# Substitutions in a nanobody designed against a plasmid stabilization system protein

The target is a plasmid stabilization system protein from Planctomycetota, and the sequence used may be a single domain of it. The site is a largely helical surface with an adjoining strand.

Target sequence: MNYQVRVLAKARRDLESILRYIALKSPAGAARLLGRFQAEMKRLEREPYASAVAPEADEVGEEVRHALFRTRAGRTYRAIFVIVGEEVRILRVRGSGQPPVRDWELKE

Starting nanobody (VHH): QVQLQESGGGLVQPGGSLRLSCAASGDIDSILLLGWYRQSPGKQRELVATITSSGRTYHVYSVKGRFTISRENAKNAWYLQMNSLKPEDTGVYYCHALLLRDGDSWGQGTQVTVSS

In silico complex, binder last:
């Protein structure tokens, strides 16, 4: 079964901010991290339920999952998503050391 | 996929100005981040400025106040306005796009030479 992966507006802005910050130090590092995120999007097209339920699920009362991605020397990031029908909707992208995303941060 | 082509480089005296253009074709809506980079002889390519798809800009300290990155909304084009040019700004300038689904893309580069 193939899912349509959508990167919603807040997640796109999160990703843009992360990549801008990394590119200041390492343009190649930003490109490599983006490549890891793209690989995760392709996996989510096929196997989104293989990703674990995220810690945020308890607060929001919904089955929110997260896909992890990183470069070898870099920080781990989490793409936080929900599955709605045949869509995977990526809601936010955060560094793994940050506090869980709050319910209102997942809206819109 | 996105193709990028720079133009507007040239020879200019110290204190002068140049405007570089980066023309983009293909899946423009996939561009997350566009940047200008430069490479001086014997040095590694370095970031100069970035602009996000939402229009947020960043300039490295050495060019802040002298260079301005911008986008023309009616065209698929980005610019680097370079004022108060110094010999240290000499190099090949490249535009670079990070794409949501298709990796990244580099232009071929345009030479900027600041010399008296």
């Amino acid at each position: 079964m193939n899912y349509q992966v959508r990167v919603l507006a807040k997640a796109r802005r999160d990703l843009e901010s992360i990549l801008r910050y990394i590119a200041l130090k390492s343009p190649a590092g930003a490109a490599r991290l983006l490549g890891r995120f793209q690989a995760e999007m392709k996996r989510l097209e096929r196997e989104p339920y293989a990703s674990a339920v995220a810690p945020e699920a308890d607060e929001v009362g919904e089955e929110v999952r997260h896909a992890l991605f990183r470069t070898r020397a870099g920080r781990t990031y989490r793409a936080i998503f929900v599955i709605v029908g045949e869509e995977v909707r990526i809601l936010r992208v955060r560094g793994s050391g940050q506090p869980p995303v709050r319910d209102w941060e997942l809206k819109e | 996929q996105v193709q990028l082509q720079e133009s507007g480089g040239g020879l200019v005296q110290p204190g002068g100005s140049l405007r570089l253009s980066c023309a983009a074709s293909g899946d423009i809506d996939s561009i997350l981040l566009l940047g200008w980079y430069r490479q001086s002889p014997g040095k590694q390519r370095e970031l100069v400025a970035t602009i996000t798809s939402s229009g947020r800009t960043y300039h490295v300290y050495s060019v802040k106040g002298r260079f301005t990155i911008s986008r023309e909304n009616a065209k698929n084009a980005w610019y680097l306005q370079m004022n108060s040019l110094k010999p240290e700004d000499t190099g090949v300038y490249y535009c670079h796009a990070l794409l949501l689904r298709d990796g990244d893309s580099w232009g071929q580069g345009t030479q900027v030479t600041v010399s008296s």

Numbering is sequential along each chain and follows no antibody scheme. The site combines nonpolar target residues, including Val7, Leu15, Leu19, Leu24, Pro27 and Leu34, with polar Arg12, Glu16, Arg20 and Gln38. All structures and changes in binding come from computation, not experiment. Each design makes one substitution in the nanobody and is compared with the working design, the best up to that point.

Design 1. Leu32Trp, in CDR1, ranks far lower than the starting design. Leucine packs against target Arg12, Leu15, Glu16 and Leu34. Tryptophan keeps these and adds target Leu19, but binder Leu98 loses that residue, and hydrogen bonds from binder Ile31 and Ser53 disappear. Despite new contacts elsewhere, the large ring probably disturbs a close fit.

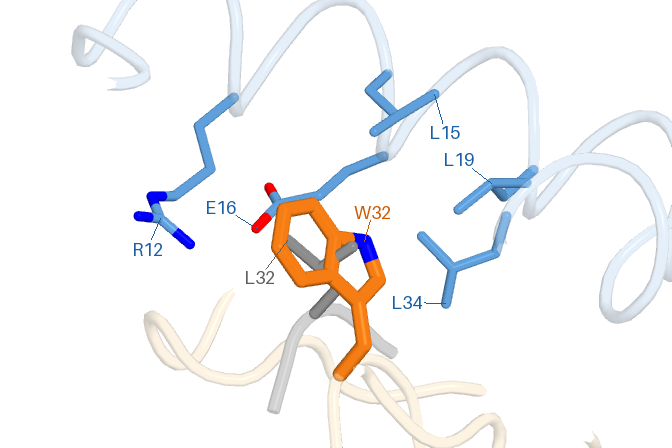
Leu32Trp beside target Arg12, Leu15, Glu16, Leu19 and Leu34, with the old side chain gray, the new one orange and target residues blue. In every panel, a dashed line is a polar contact in that particular model; the description keeps to bonds found in a majority of the models.

Design 2. Ser53Gly, in CDR2, comes out ahead in the prediction. Serine's hydrogen bond to target Glu16 is lost, as is one from binder Gly103 to target Gln38, but binder Ser54 now bonds to Glu16 through both backbone and side chain. Glycine may give the loop room to settle around the carboxylate. This becomes the working design.

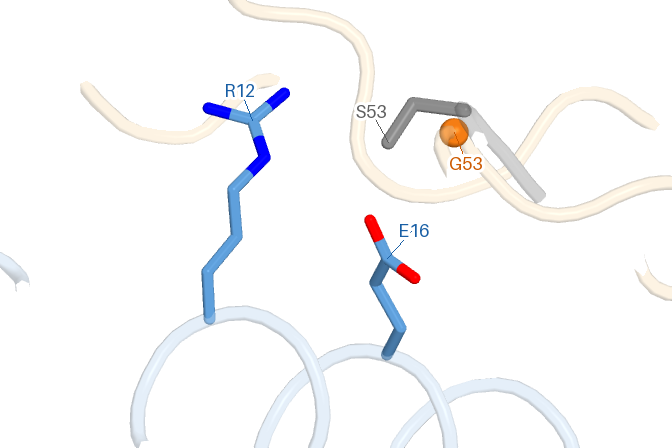
Ser53Gly with target Arg12 and Glu16.

Design 3. With Leu32Arg, computed binding goes down sharply. Leucine's packing, which now includes target Leu19, gives way to a complex that cannot be modelled reliably. A positive charge among leucines and next to target Arg12 is a plausible cause.

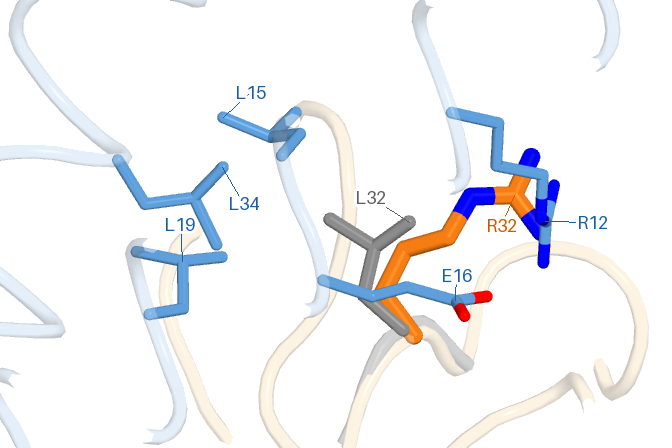
Leu32Arg laid onto the earlier pose, with target Arg12, Leu15, Glu16, Leu19 and Leu34.

Design 4. Ser54Leu, in CDR2, underperforms in silico. Leucine rests against target Arg13 but gives up both the backbone and side-chain hydrogen bonds to target Glu16. The added packing apparently cannot replace them.

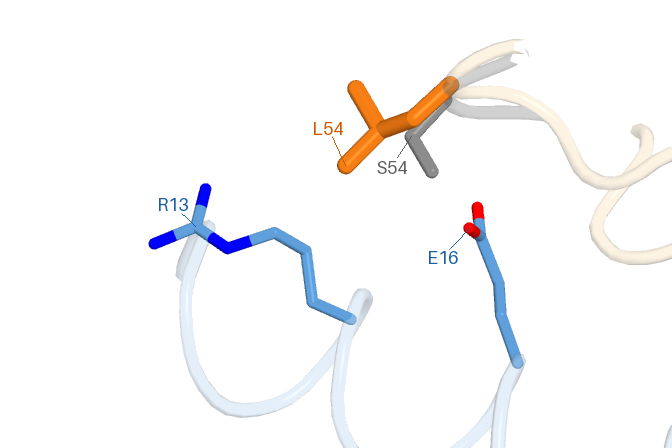
Ser54Leu with target Arg13 and Glu16.

Design 5. Ser54Phe ranks about level with the working design. Phenylalanine also lacks serine's hydroxyl, but it packs against target Arg13 and Glu16 and preserves the backbone bond to Glu16. That may explain why it is tolerated better than leucine. Ser54 stays.

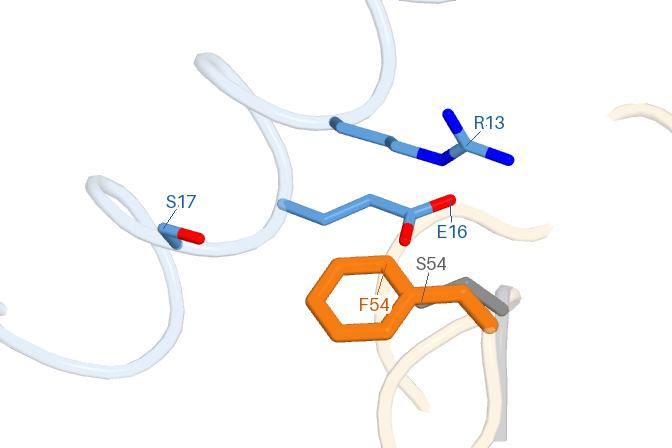
Ser54Phe with target Arg13, Glu16 and Ser17.

Design 6. Arg101Ile, in CDR3, ranks worse. Arginine donates a hydrogen bond to the backbone of target Val5 and lies against Met41, whereas isoleucine only grazes Gln38. Binder Ser54 also loses its backbone bond to target Glu16. The branched side chain seems to offer little in exchange.

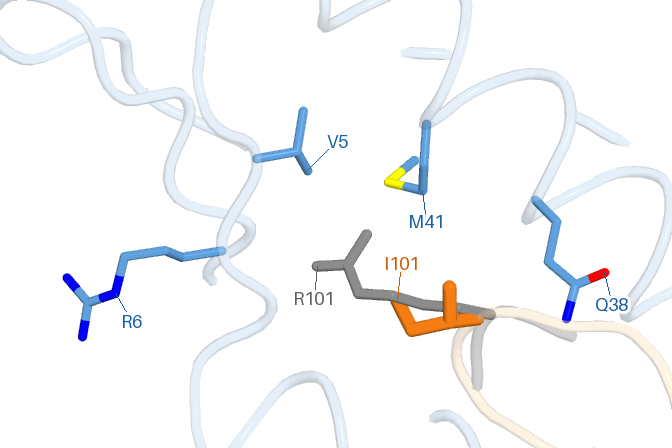
Arg101Ile with target Val5, Arg6, Gln38 and Met41.

Design 7. Computed binding goes up with Asp102Ala, in CDR3. Aspartate hardly reaches target Gln38, while alanine forms a backbone hydrogen bond to it. Binder Asp104 gains packing against target Ala31, and framework Trp106 against target Pro27. A small, uncharged residue probably lets the loop sit closer. The working design now carries Gly53 and Ala102.

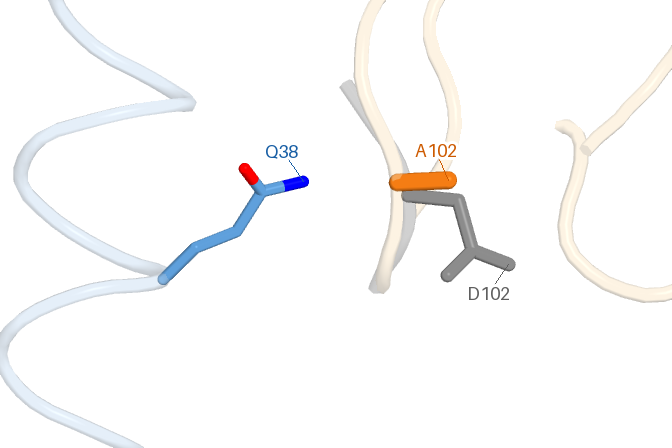
Asp102Ala with target Gln38.

Design 8. Gly53Arg comes out far behind in the prediction. In the working design, glycine's backbone bonds to target Glu16. Arginine loses this bond and brings its charge close to target Arg12, while binder Asp29 and Ile31 lose their backbone bonds to Arg12 and binder Leu32 leaves target Leu34. Repulsion and crowding probably both contribute.

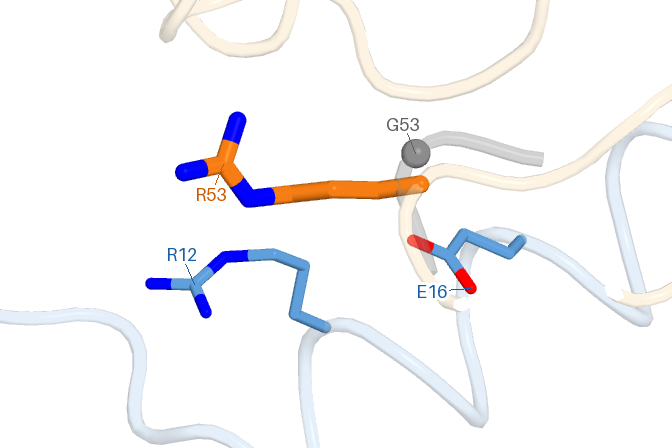
Gly53Arg with target Arg12 and Glu16.

Design 9. Thr57Val, in CDR2, leaves the ranking essentially unchanged. Neither residue makes lasting contact with the target, so replacing a hydroxyl with a methyl plausibly matters little. Elsewhere, CDR1 backbone bonds to target Arg12 drop out and CDR3 contacts shift, with no clear net effect. Thr57 is retained.

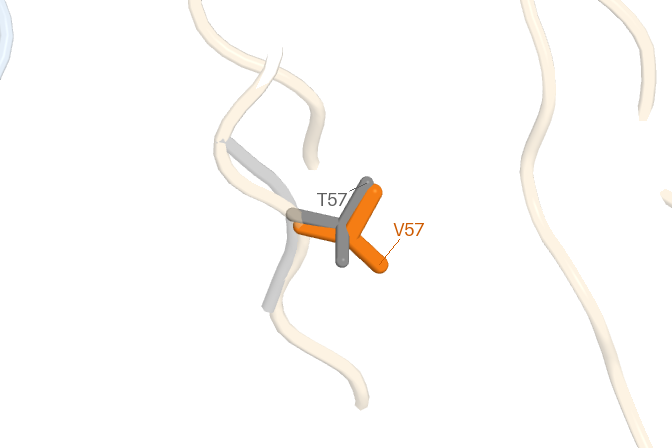
Thr57Val, with no target residue near enough to draw.

Design 10. Ala102Asn ranks lower. The backbone bond to target Gln38 is lost, and asparagine makes only the marginal contact that aspartate did. Since asparagine is neutral, the shared problem is more likely size or polarity than charge alone.

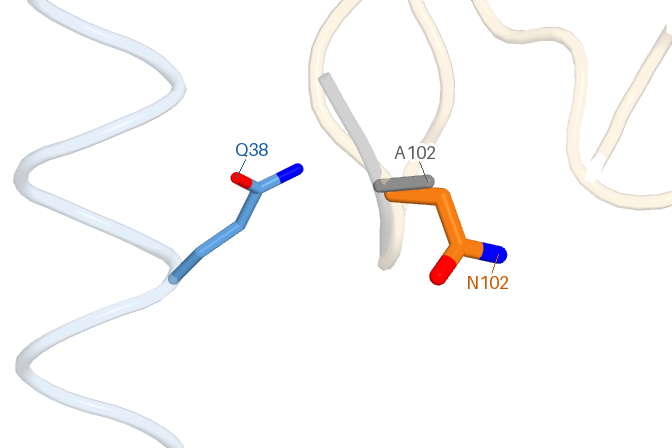
Ala102Asn with target Gln38.

Design 11. Ser54Asp makes little difference to predicted binding. Aspartate trades serine's hydrogen bond to target Glu16 for packing and a salt bridge with target Arg13, and binder Arg56 gains a salt bridge with Glu16. However, the new carboxylate lies near Glu16, and binder Trp106 leaves target Pro27. The gains and losses appear to cancel, and serine stays.

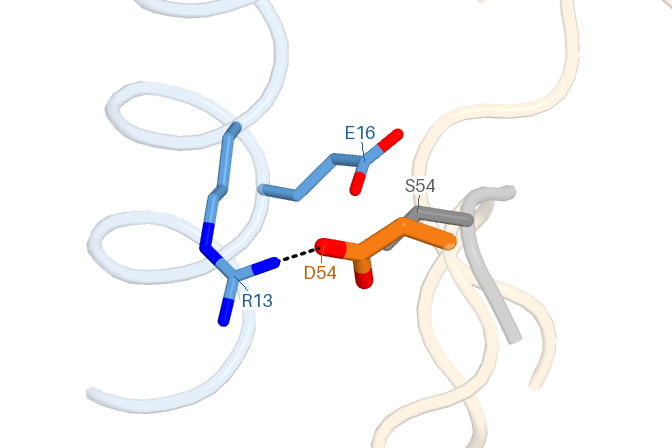
Ser54Asp with target Arg13 and Glu16.

Design 12. Leu33Gly, in CDR1, underperforms by a wide margin in silico. Leucine packs against target Arg20, and glycine holds no stable contact. Binder Leu32 also loses target Leu19, and binder Arg101 loses target Val5 and Met41. These wider losses suggest that Leu33 supports the shape of the binding surface.

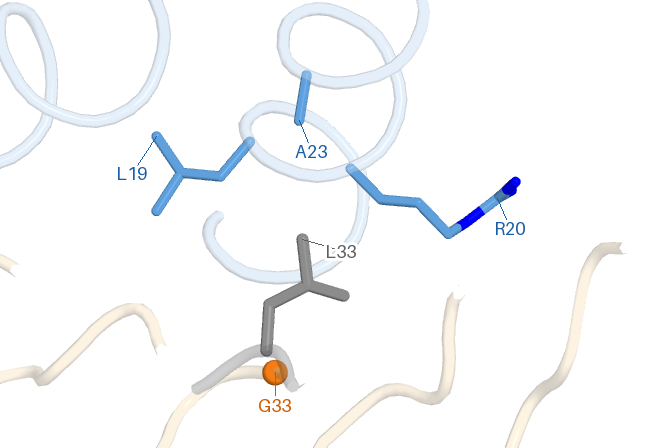
Leu33Gly with target Leu19, Arg20 and Ala23.

Design 13. Leu100Ile, in CDR3, ranks about the same and is not kept. Isoleucine loses contact with target Met41 but preserves the packing on Val7 and the backbone bond to Gln38. Either aliphatic shape seems adequate.

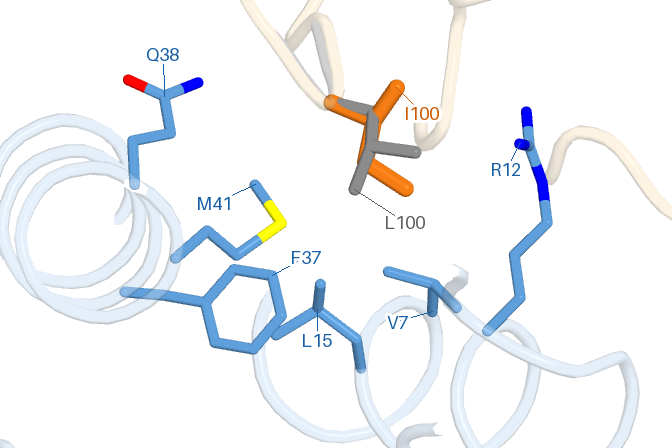
Leu100Ile with target Val7, Arg12, Leu15, Phe37, Gln38 and Met41.

Design 14. Computed binding holds steady with Leu98Tyr, in CDR3. Tyrosine keeps leucine's contacts with target Leu19, Ala31 and Leu34, extends to Ala23 and Ala30, and hydrogen-bonds to the Pro27 backbone. Losing backbone bonds from binder Asp29, Ile31 and Ala102 may offset this broader coverage. Leu98 remains.

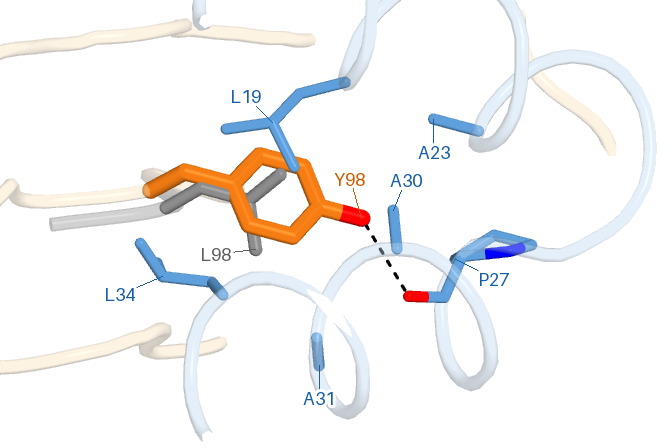
Leu98Tyr with target Leu19, Ala23, Pro27, Ala30, Ala31 and Leu34.

Design 15. Arg101Ala neither rises nor falls appreciably in rank and is not adopted. Contacts with target Val5 and Met41 vanish, and CDR1 loses contacts with target Arg12. Alanine instead makes a backbone bond to target Gln38, and binder Leu100 reaches target Phe37. Arginine's reach therefore looks dispensable. Isoleucine may have suffered from lacking this backbone bond, although it was tried before Ala102 was present.

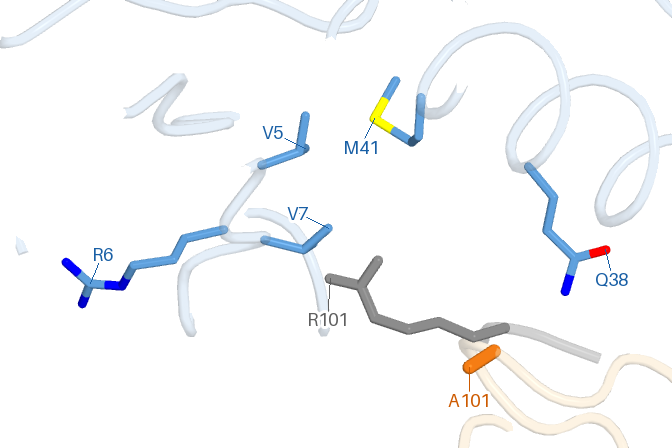
Arg101Ala with target Val5, Arg6, Val7, Gln38 and Met41.

Design 16. Ile31Ser, in CDR1, performs comparably in silico. The backbone bond to target Arg12 is lost, and serine only brushes Arg12 and Glu16. Binder Leu32 sheds some packing, while binder Leu100 gains target Phe37. The contacts do not clearly explain the even result, and Ile31 stays.

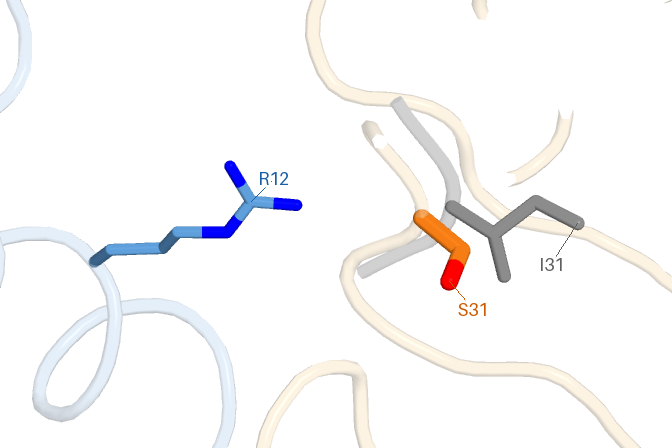
Ile31Ser with target Arg12.

Design 17. Arg101Lys ranks alongside the working design without replacing it. Like alanine, lysine exchanges contacts with target Val5 and Met41 for a backbone bond to Gln38. Binder Ser30 bonds to target Arg12 in place of binder Asp29 and Ile31. The similar results for lysine and alanine suggest that charge matters little here.

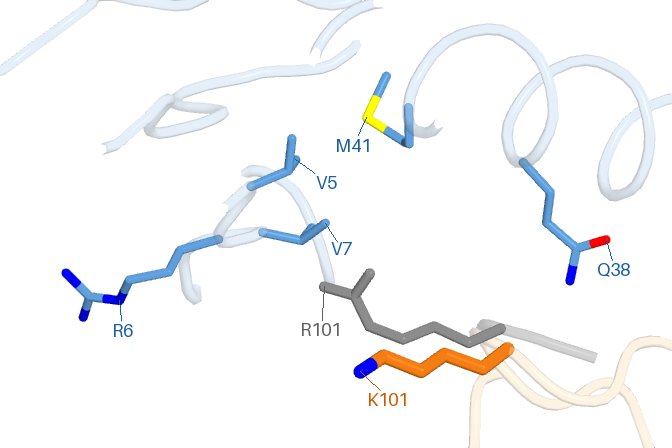
Arg101Lys with target Val5, Arg6, Val7, Gln38 and Met41.

The best overall is design 7, which combines Ser53Gly and Asp102Ala. It ranks far higher than the start, and its interface is predicted with confidence.

Final sequence: QVQLQESGGGLVQPGGSLRLSCAASGDIDSILLLGWYRQSPGKQRELVATITGSGRTYHVYSVKGRFTISRENAKNAWYLQMNSLKPEDTGVYYCHALLLRAGDSWGQGTQVTVSS

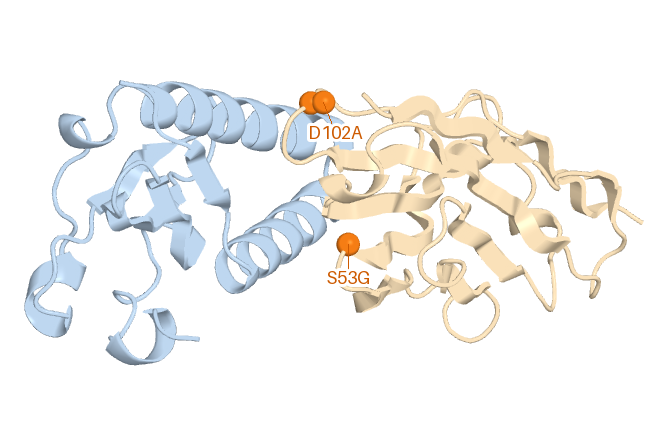
The final complex, with the target pale blue, the binder pale orange and side chains that differ from the start as orange spheres.

The predictions favor a nonpolar center on the binder. Leu32 fits against target Leu15, Leu19 and Leu34, and Leu33 covers target Arg20. Position 98 accepts leucine or tyrosine, and position 100 accepts leucine or isoleucine against target Val7. Binder Tyr37, Leu47, Tyr58 and Trp106 extend the packing to target Leu24 and Pro27, though none was varied.

Around this center, the predictions favor small residues that let the backbone approach polar target groups: Gly53 at Glu16 and Ala102 at Gln38. Position 54 takes serine, phenylalanine or aspartate, and position 101 takes arginine, lysine or alanine. They disfavor tryptophan or arginine at 32, glycine at 33, arginine at 53, leucine at 54, isoleucine at 101, and aspartate or asparagine at 102.